# Nanobody design against a calcium-binding protein from Cyanophyceae

Target sequence: MGEDRITDFDIERDIILINRTTFTAIDSGDSFENVFATVTSNNDAATEDAVIVYNTDNGNLFYNQNGSDAGLGSGGVFVTLDNAPVVDADNFSFVG

Starting nanobody, numbered sequentially along the chain: QVQLVESGGGLVQAGGSLRLSCAASGRTSLIYPMGWFRQAPGKERDIVAAIRTSDGSTYYADSVKGRFTISRDNAKNTVYLQMNSLKPEDTAVYYCNANLYFPASNITIISWGQGTQVTVSS

A model of the two together, with the target as the first chain:
Amino acid sequence: MGEDRITDFDIERDIILINRTTFTAIDSGDSFENVFATVTSNNDAATEDAVIVYNTDNGNLFYNQNGSDAGLGSGGVFVTLDNAPVVDADNFSFVG
Amino acid sequence: QVQLVESGGGLVQAGGSLRLSCAASGRTSLIYPMGWFRQAPGKERDIVAAIRTSDGSTYYADSVKGRFTISRDNAKNTVYLQMNSLKPEDTAVYYCNANLYFPASNITIISWGQGTQVTVSS
Repeated sequence: MGEDRITDFDIERDIILINRTTFTAIDSGDSFENVFATVTSNNDAATEDAVIVYNTDNGNLFYNQNGSDAGLGSGGVFVTLDNAPVVDADNFSFVG
Repeated sequence: QVQLVESGGGLVQAGGSLRLSCAASGRTSLIYPMGWFRQAPGKERDIVAAIRTSDGSTYYADSVKGRFTISRDNAKNTVYLQMNSLKPEDTAVYYCNANLYFPASNITIISWGQGTQVTVSS
């Protein structure tokens, strides 16, 4: 899976728009709390149930389709925020 | 990803005009549409107008049709909002935005400007 790197994400001005037609594990009506979790290592991302997992140490965003697979590490990364910013619900928008 | 700088806001009497500018810099080649939104106190941010970078097609909210015109200077990566026949209900902070598409990740980044205040007095 190809991966883009975002080198200068601005937590005050930028929003990641995620289309559910592409990220199909995200149900309409799910709260951000149920969709998103943070970890501090790639290994911990593999054990998270949340659909979107963010490694706060390196900026990796993981897509955790089905949530049941251990060991999704770098294989599940879809984008990296190079500056590893502190992001929250205000930085995401789900459509589709 | 892009930086957006709005200008041109201010205080104006009803029936008057203002022209807003939004200059984009950074990864401007990824920009798909640009648009203007506004937010009055206590209200949600609403679309005002948008322009598609590929063909220049435009969209206007019903409340501004015939009074506002969005345009783009392709060479400068700048969009303008010409606001004529201003009314007190047009009072709001006006925000520019740009959508950037990243094909490898299949995500879009929405970048917002800081906003510029427009106040229309009666």

All structures and changes in binding described here are computed, not measured.

## 1. N106D

On the matter of N106D, predicted binding improves. In the binder's CDR3, aspartate keeps asparagine's hydrogen bond and packing with target loop residue T22. Binder S105 gains contact with target F78, while binder A104 loses a backbone hydrogen bond to target D4. A charged acceptor may suit the threonine hydroxyl better. This variant becomes the reference.

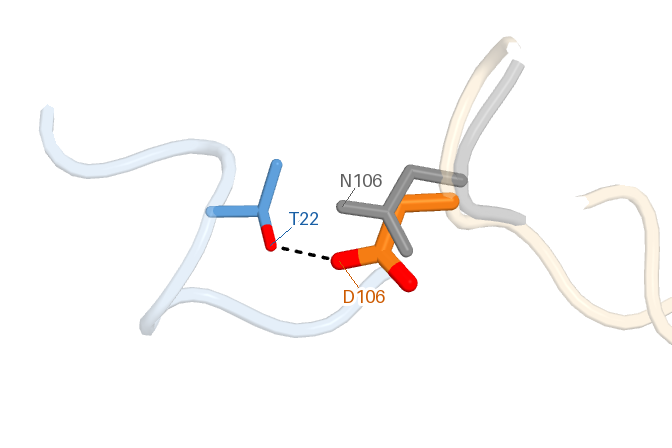
N106D beside target T22, with the old side chain in gray, the new one in orange and the target in blue. Here and below, any dashes link polar atoms that lie close in one sampled model; the text counts only contacts that most of the models share.

## 2. P103S

Following P103S, the binder is predicted to bind about as tightly as the reference. Proline and serine both only graze target D4, which suggests that the proline ring is dispensable at this CDR3 position. The reference keeps P103.

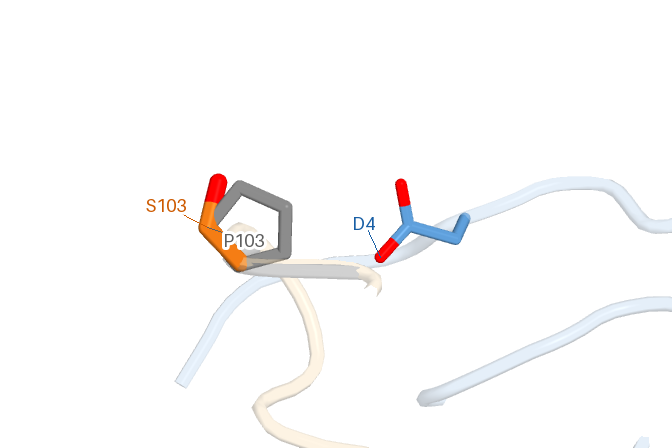
P103S near target D4.

## 3. F102M

With F102M, the binder's modelled hold on the target tightens. Methionine lies against target strand residues D4 and I6, as phenylalanine did. Binder Q1 gains contact with target D8, and binder I109 with target I6. Binder R27 loses its hydrogen bond to the target R5 backbone, and binder S105 its packing against target D4. A flexible hydrophobic chain may let its neighbors settle better than a rigid ring does. M102 joins the reference.

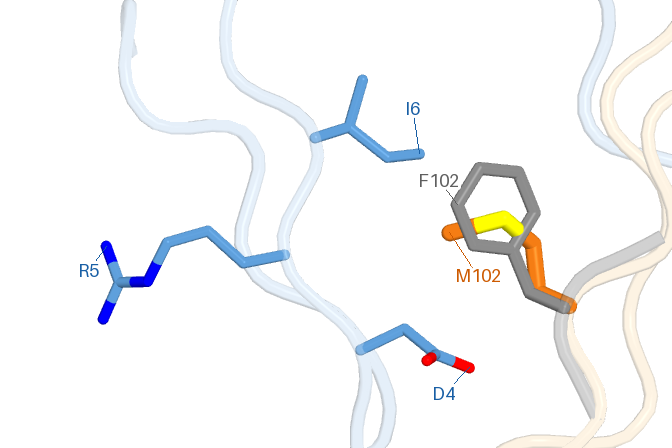
F102M with target D4, R5 and I6.

## 4. I109L and I110R

The predicted effect of I109L with I110R on affinity is detrimental. At CDR3 position 109, leucine still touches target I6 and D14 but trades target I16 for F9. Arginine at 110 preserves the backbone hydrogen bond with target I15 and the contact with target L17. Losing I16 could be costly, as could placing a charge beside a leucine, and the pair cannot separate these explanations. Neither substitution is kept.

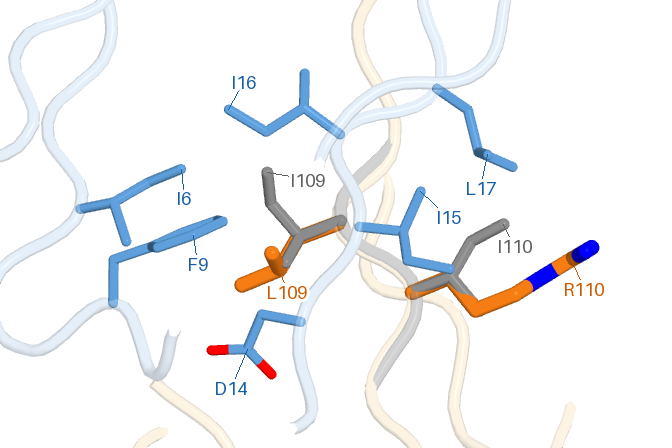
I109L and I110R among target I6, F9, D14, I15, I16 and L17.

## 5. T108S and I109M

The T108S/I109M variant's engagement with the target likely fades in the model. Serine retains threonine's backbone hydrogen bond and contact with target L17, though it lacks the methyl group. Methionine, like leucine before it, reaches target F9 and leaves I16. Isoleucine's β-branched shape may fit this strand pairing better, but T108S could share the cost. The reference stands.

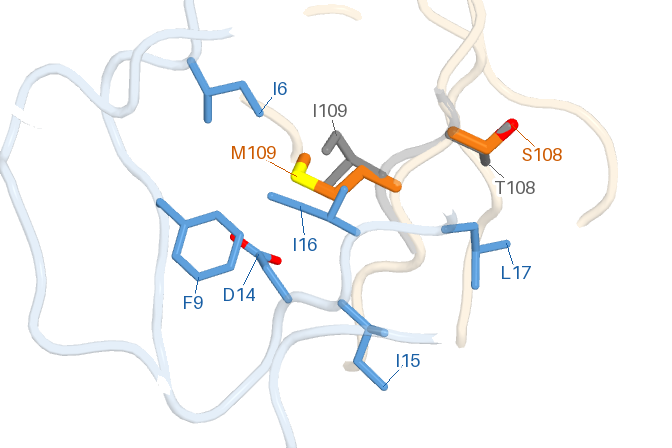
T108S and I109M with target I6, F9, D14, I16 and L17.

## 6. L100R

For L100R, predicted binding is essentially unaffected. Neither side chain at this CDR3 position makes lasting contact with the target. The hydrogen bond from binder Q1 to target D8 disappears, as it did in steps 4 and 5, so that bond alone seems to matter little. L100 stays.

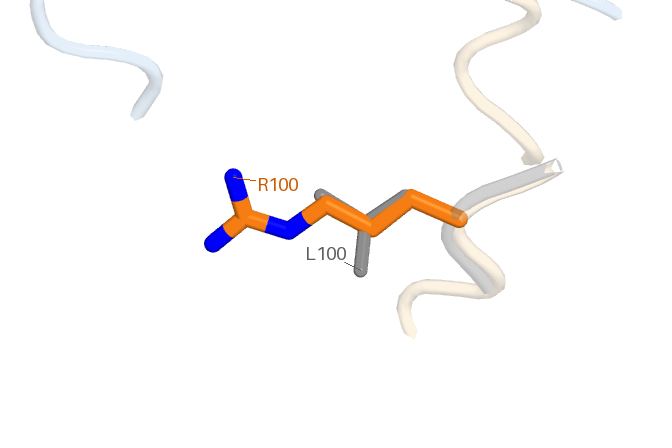
L100R, with no target residue close enough to draw.

## 7. S105K

Following S105K, the binder is expected to bind far less tightly. Serine hydrogen-bonds to target D4 through both its backbone and side chain. Lysine gives this up, bonding instead to the target V77 backbone while still touching target F78. Binder A104 also loses its backbone hydrogen bond and packing with target G2. A short hydroxyl side chain appears to seat the CDR3 tip in a way that long lysine cannot, despite its complementary charge. S105 is retained.

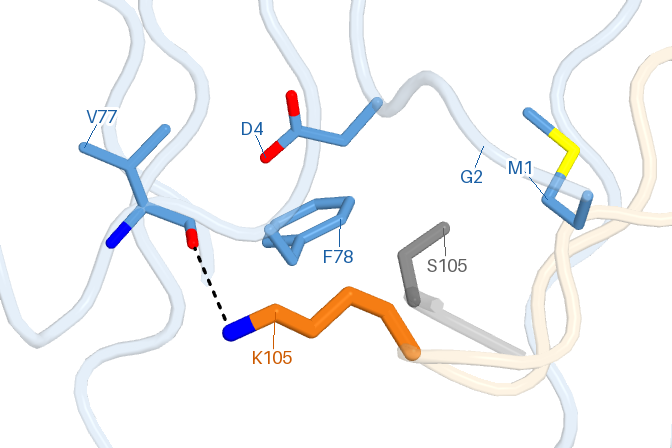
S105K with target G2, D4, V77 and F78.

## 8. I107V and I109Y

With I107V and I109Y, the predicted hold loosens sharply. In the reference, binder I107 fills a hydrophobic patch of target I16, F23, F78 and V79, while binder I109 meets target I6, D14 and I16. The variant cannot be placed reliably, so its contacts are unknown. Valine might underfill one site or tyrosine crowd the other. Both isoleucines stay.

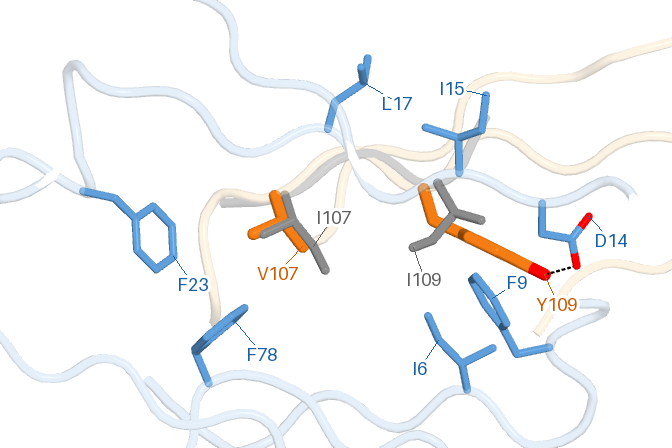
I107V and I109Y with target I6, F9, D14, L17, F23 and F78.

## 9. S111R

The expected effect of S111R on affinity is detrimental. At the end of CDR3, serine's hydrogen bond to target D14 gives way to salt bridges with target D8 and D14. Binder W112 and Q114 gain packing with target R13, but binder I107 loses target I16. Exposed salt bridges often yield little net benefit, and the larger side chain may disturb the hydrophobic fit. The reference is unchanged.

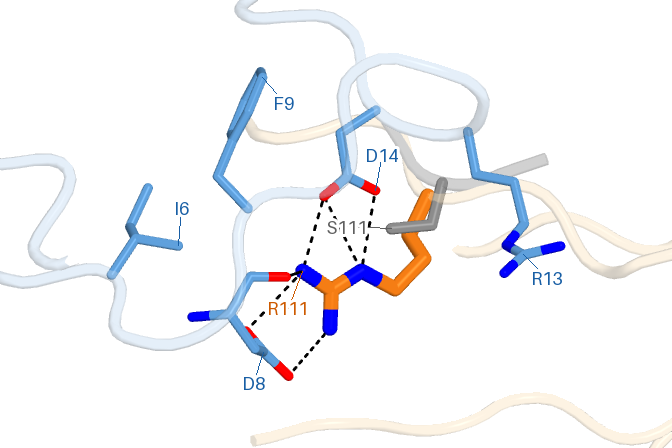
S111R with target D8, R13 and D14.

## 10. I109L and S111Y

The I109L/S111Y variant's computed engagement with the target falls steeply. Leucine touches target I6 and F9 but loses D14 and I16. Tyrosine rests against target D14 without serine's hydrogen bond. Binder W112 gains packing with target R13 but loses its backbone hydrogen bond to it, suggesting that this end of the strand pairing shifts. Either substitution could contribute, and neither is kept.

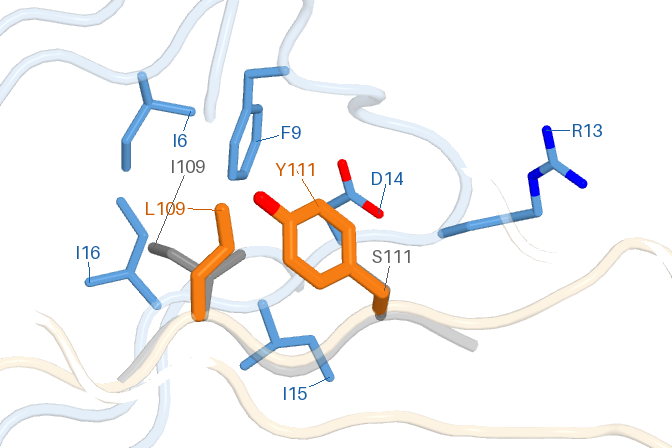
I109L and S111Y with target I6, F9, R13, D14 and I16.

## 11. S111W

On the matter of S111W, predicted binding suffers badly. Tryptophan replaces the hydrogen bond to target D14 with simple packing, and binder I109 loses contact with that aspartate. Bulk at 111 is therefore a plausible liability on its own, in keeping with the arginine and tyrosine variants. S111 remains.

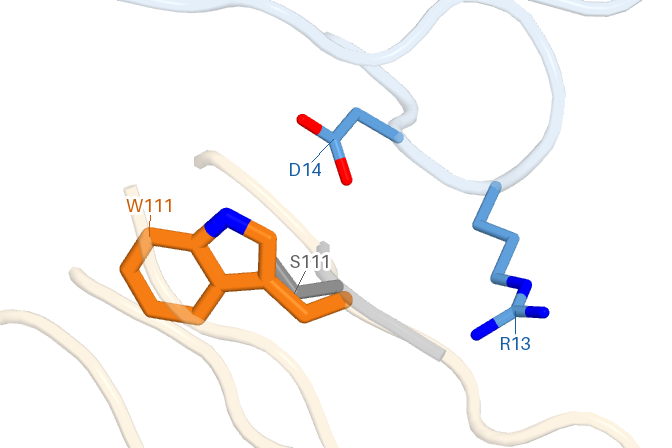
S111W beside target R13 and D14.

## 12. R52N and A104R

Following R52N and A104R, the binder is predicted to bind more tightly. CDR2 position 52 has no persistent target contact before or after. At 104, arginine keeps alanine's backbone hydrogen bond and packing with target G2, extends along target E3 and D4, and hydrogen-bonds to the E3 backbone. A long, positive side chain plausibly suits this acidic stretch, although its contribution is not isolated from R52N. Both substitutions enter the reference.

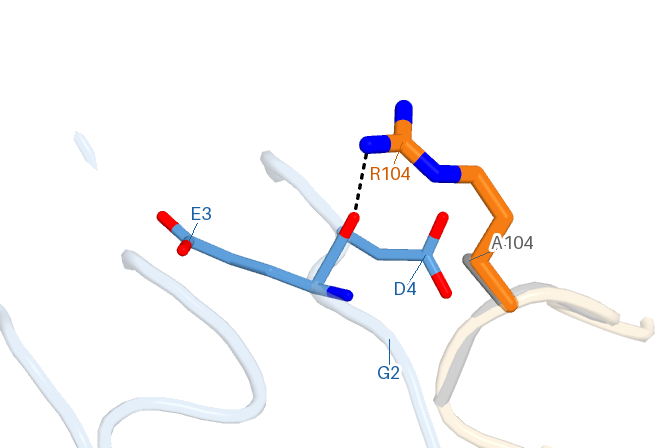
A104R with target G2, E3 and D4.

## 13. P103R and I110L

With P103R and I110L, the modelled hold loosens greatly. Where proline only brushed target D4, arginine forms a salt bridge with it, contacts target G2 and E3, and makes a backbone hydrogen bond with E3. Binder R104 leaves G2 and E3 for target F23 and F78, and binder D106 bonds to the target N19 backbone. Leucine at 110 preserves the contacts with target I15 and L17. The rearranged CDR3 tip may cost more than the salt bridge returns. The pair is dropped.

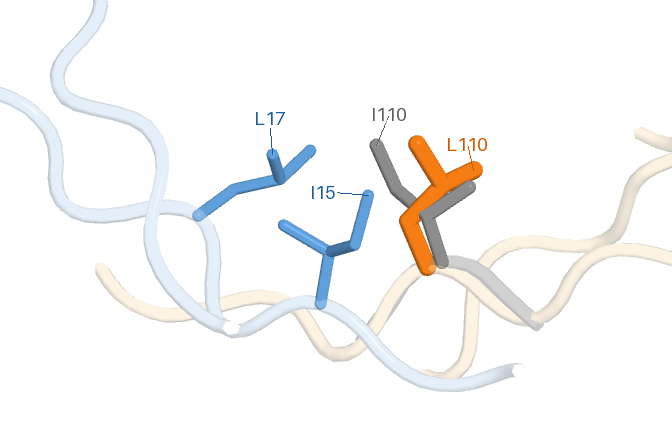
I110L beside target I15 and L17.

## 14. R104D and S111N

The predicted effect of R104D with S111N on affinity is detrimental. Aspartate keeps the contacts with target G2, but loses arginine's reach along target E3 and D4 and brings a like charge close to D4. Asparagine still hydrogen-bonds to target D14, though binder I109 no longer touches that residue. Repulsion is a reasonable explanation, but the larger residue at 111 may also contribute. The reference keeps R104 and S111.

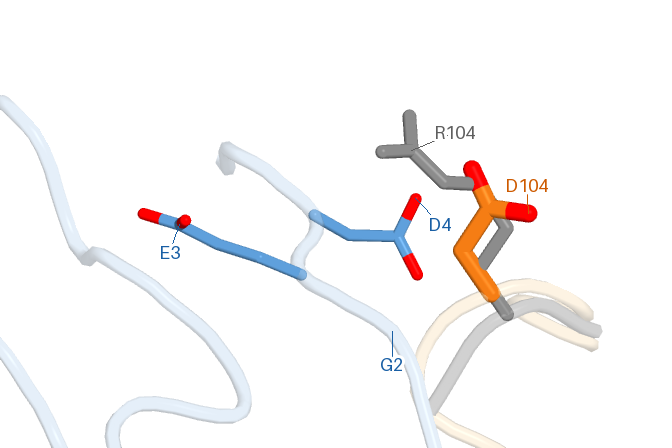
R104D with target G2, E3 and D4.

## 15. P33L and I110L

The P33L/I110L variant's engagement with the target likely remains steady in the model. CDR1 position 33 makes no lasting target contact with either residue. Leucine at 110 maintains the backbone hydrogen bond with target I15 and the contact with L17, and adds packing against I15. Binder R104 gains a backbone hydrogen bond to target D4. These additions bring no clear predicted benefit, so the reference stands.

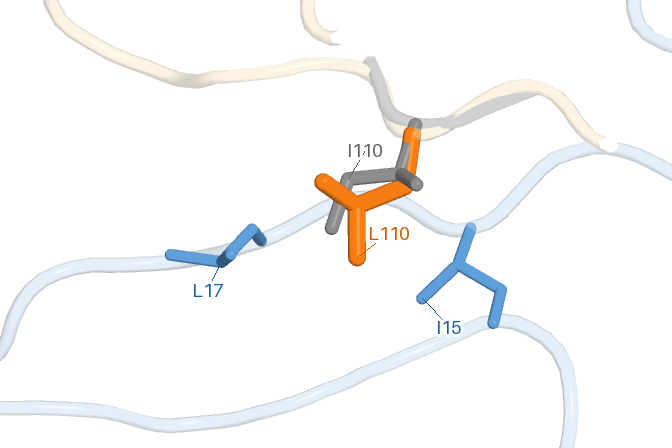
I110L with target I15 and L17.

## 16. P103R

For P103R alone, predicted binding suffers severely. Arginine here merely skims target D4, as proline does, so the contacts do not explain the loss. Since serine was tolerated, arginine's size or charge is a likelier cause than the missing proline. This substitution could also account for the drop in step 13. P103 stays.

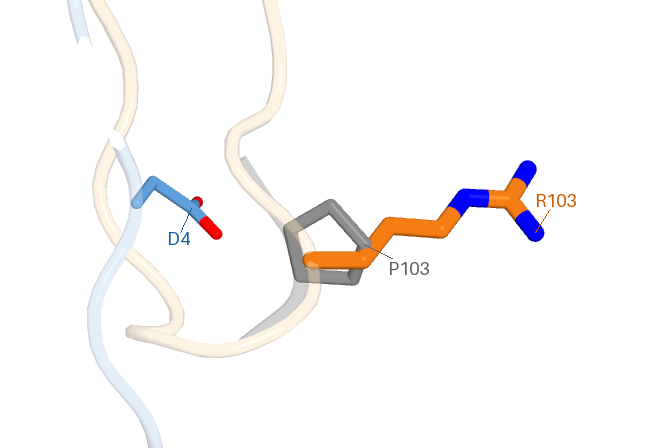
P103R beside target D4.

## 17. N99K and I110L

Following N99K and I110L, the binder is expected to bind about as tightly as the reference. At CDR3 position 99, asparagine has no stable target contact and lysine only just reaches target L17. Leucine at 110 again keeps the strand contacts and adds packing with target I15, while binder R104 loses packing with target E3. Position 110 seems to accept either aliphatic isomer. Neither substitution is carried forward.

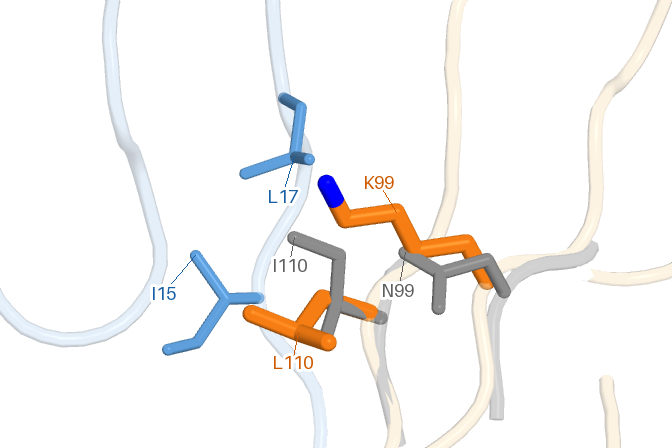
N99K and I110L near target I15 and L17.

## Final design

The best design is the reference from step 12, carrying R52N, F102M, A104R and N106D. It is predicted to bind far better than the starting nanobody, and its interface is modelled with confidence.

Final sequence: QVQLVESGGGLVQAGGSLRLSCAASGRTSLIYPMGWFRQAPGKERDIVAAINTSDGSTYYADSVKGRFTISRDNAKNTVYLQMNSLKPEDTAVYYCNANLYMPRSDITIISWGQGTQVTVSS

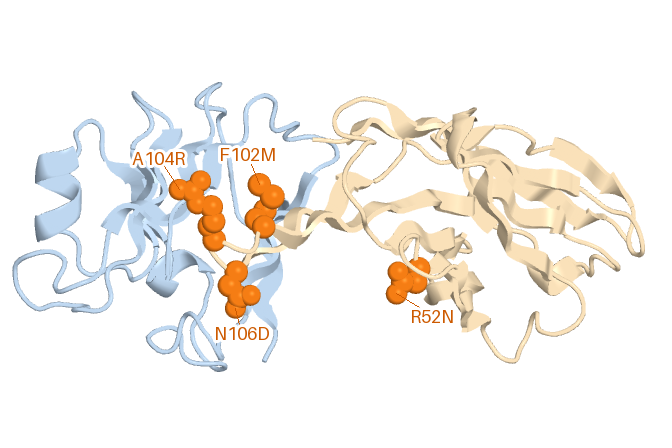
The final complex, with the target in pale blue, the binder in pale orange and side chains that differ from the start as orange spheres.

## What the target wants

The predictions favor a CDR3 that runs along the target as an extra strand, with the backbones of binder T108, I110 and framework W112 bonded to target L17, I15 and R13. Binder I107 covers target I16, F23, F78 and V79, and binder I109 meets target I6, D14 and I16. Isoleucine is the best-supported choice at both, although replacements were tested only in pairs. Binder position 110 accepts isoleucine or leucine.

At the CDR3 tip, the models favor flexible methionine at 102, aspartate at 106 against target T22, and probably arginine at 104 along target G2 to D4. Small hydrogen-bonding serines suit binder positions 105 and 111, facing target D4 and D14 respectively.

The predictions argue against bulk at binder 111, lysine at 105, arginine at 103 and probably an acid at 104. A nearby target aspartate is not reason enough to add positive charge: even new salt bridges accompany weaker predicted binding when the surrounding fit shifts.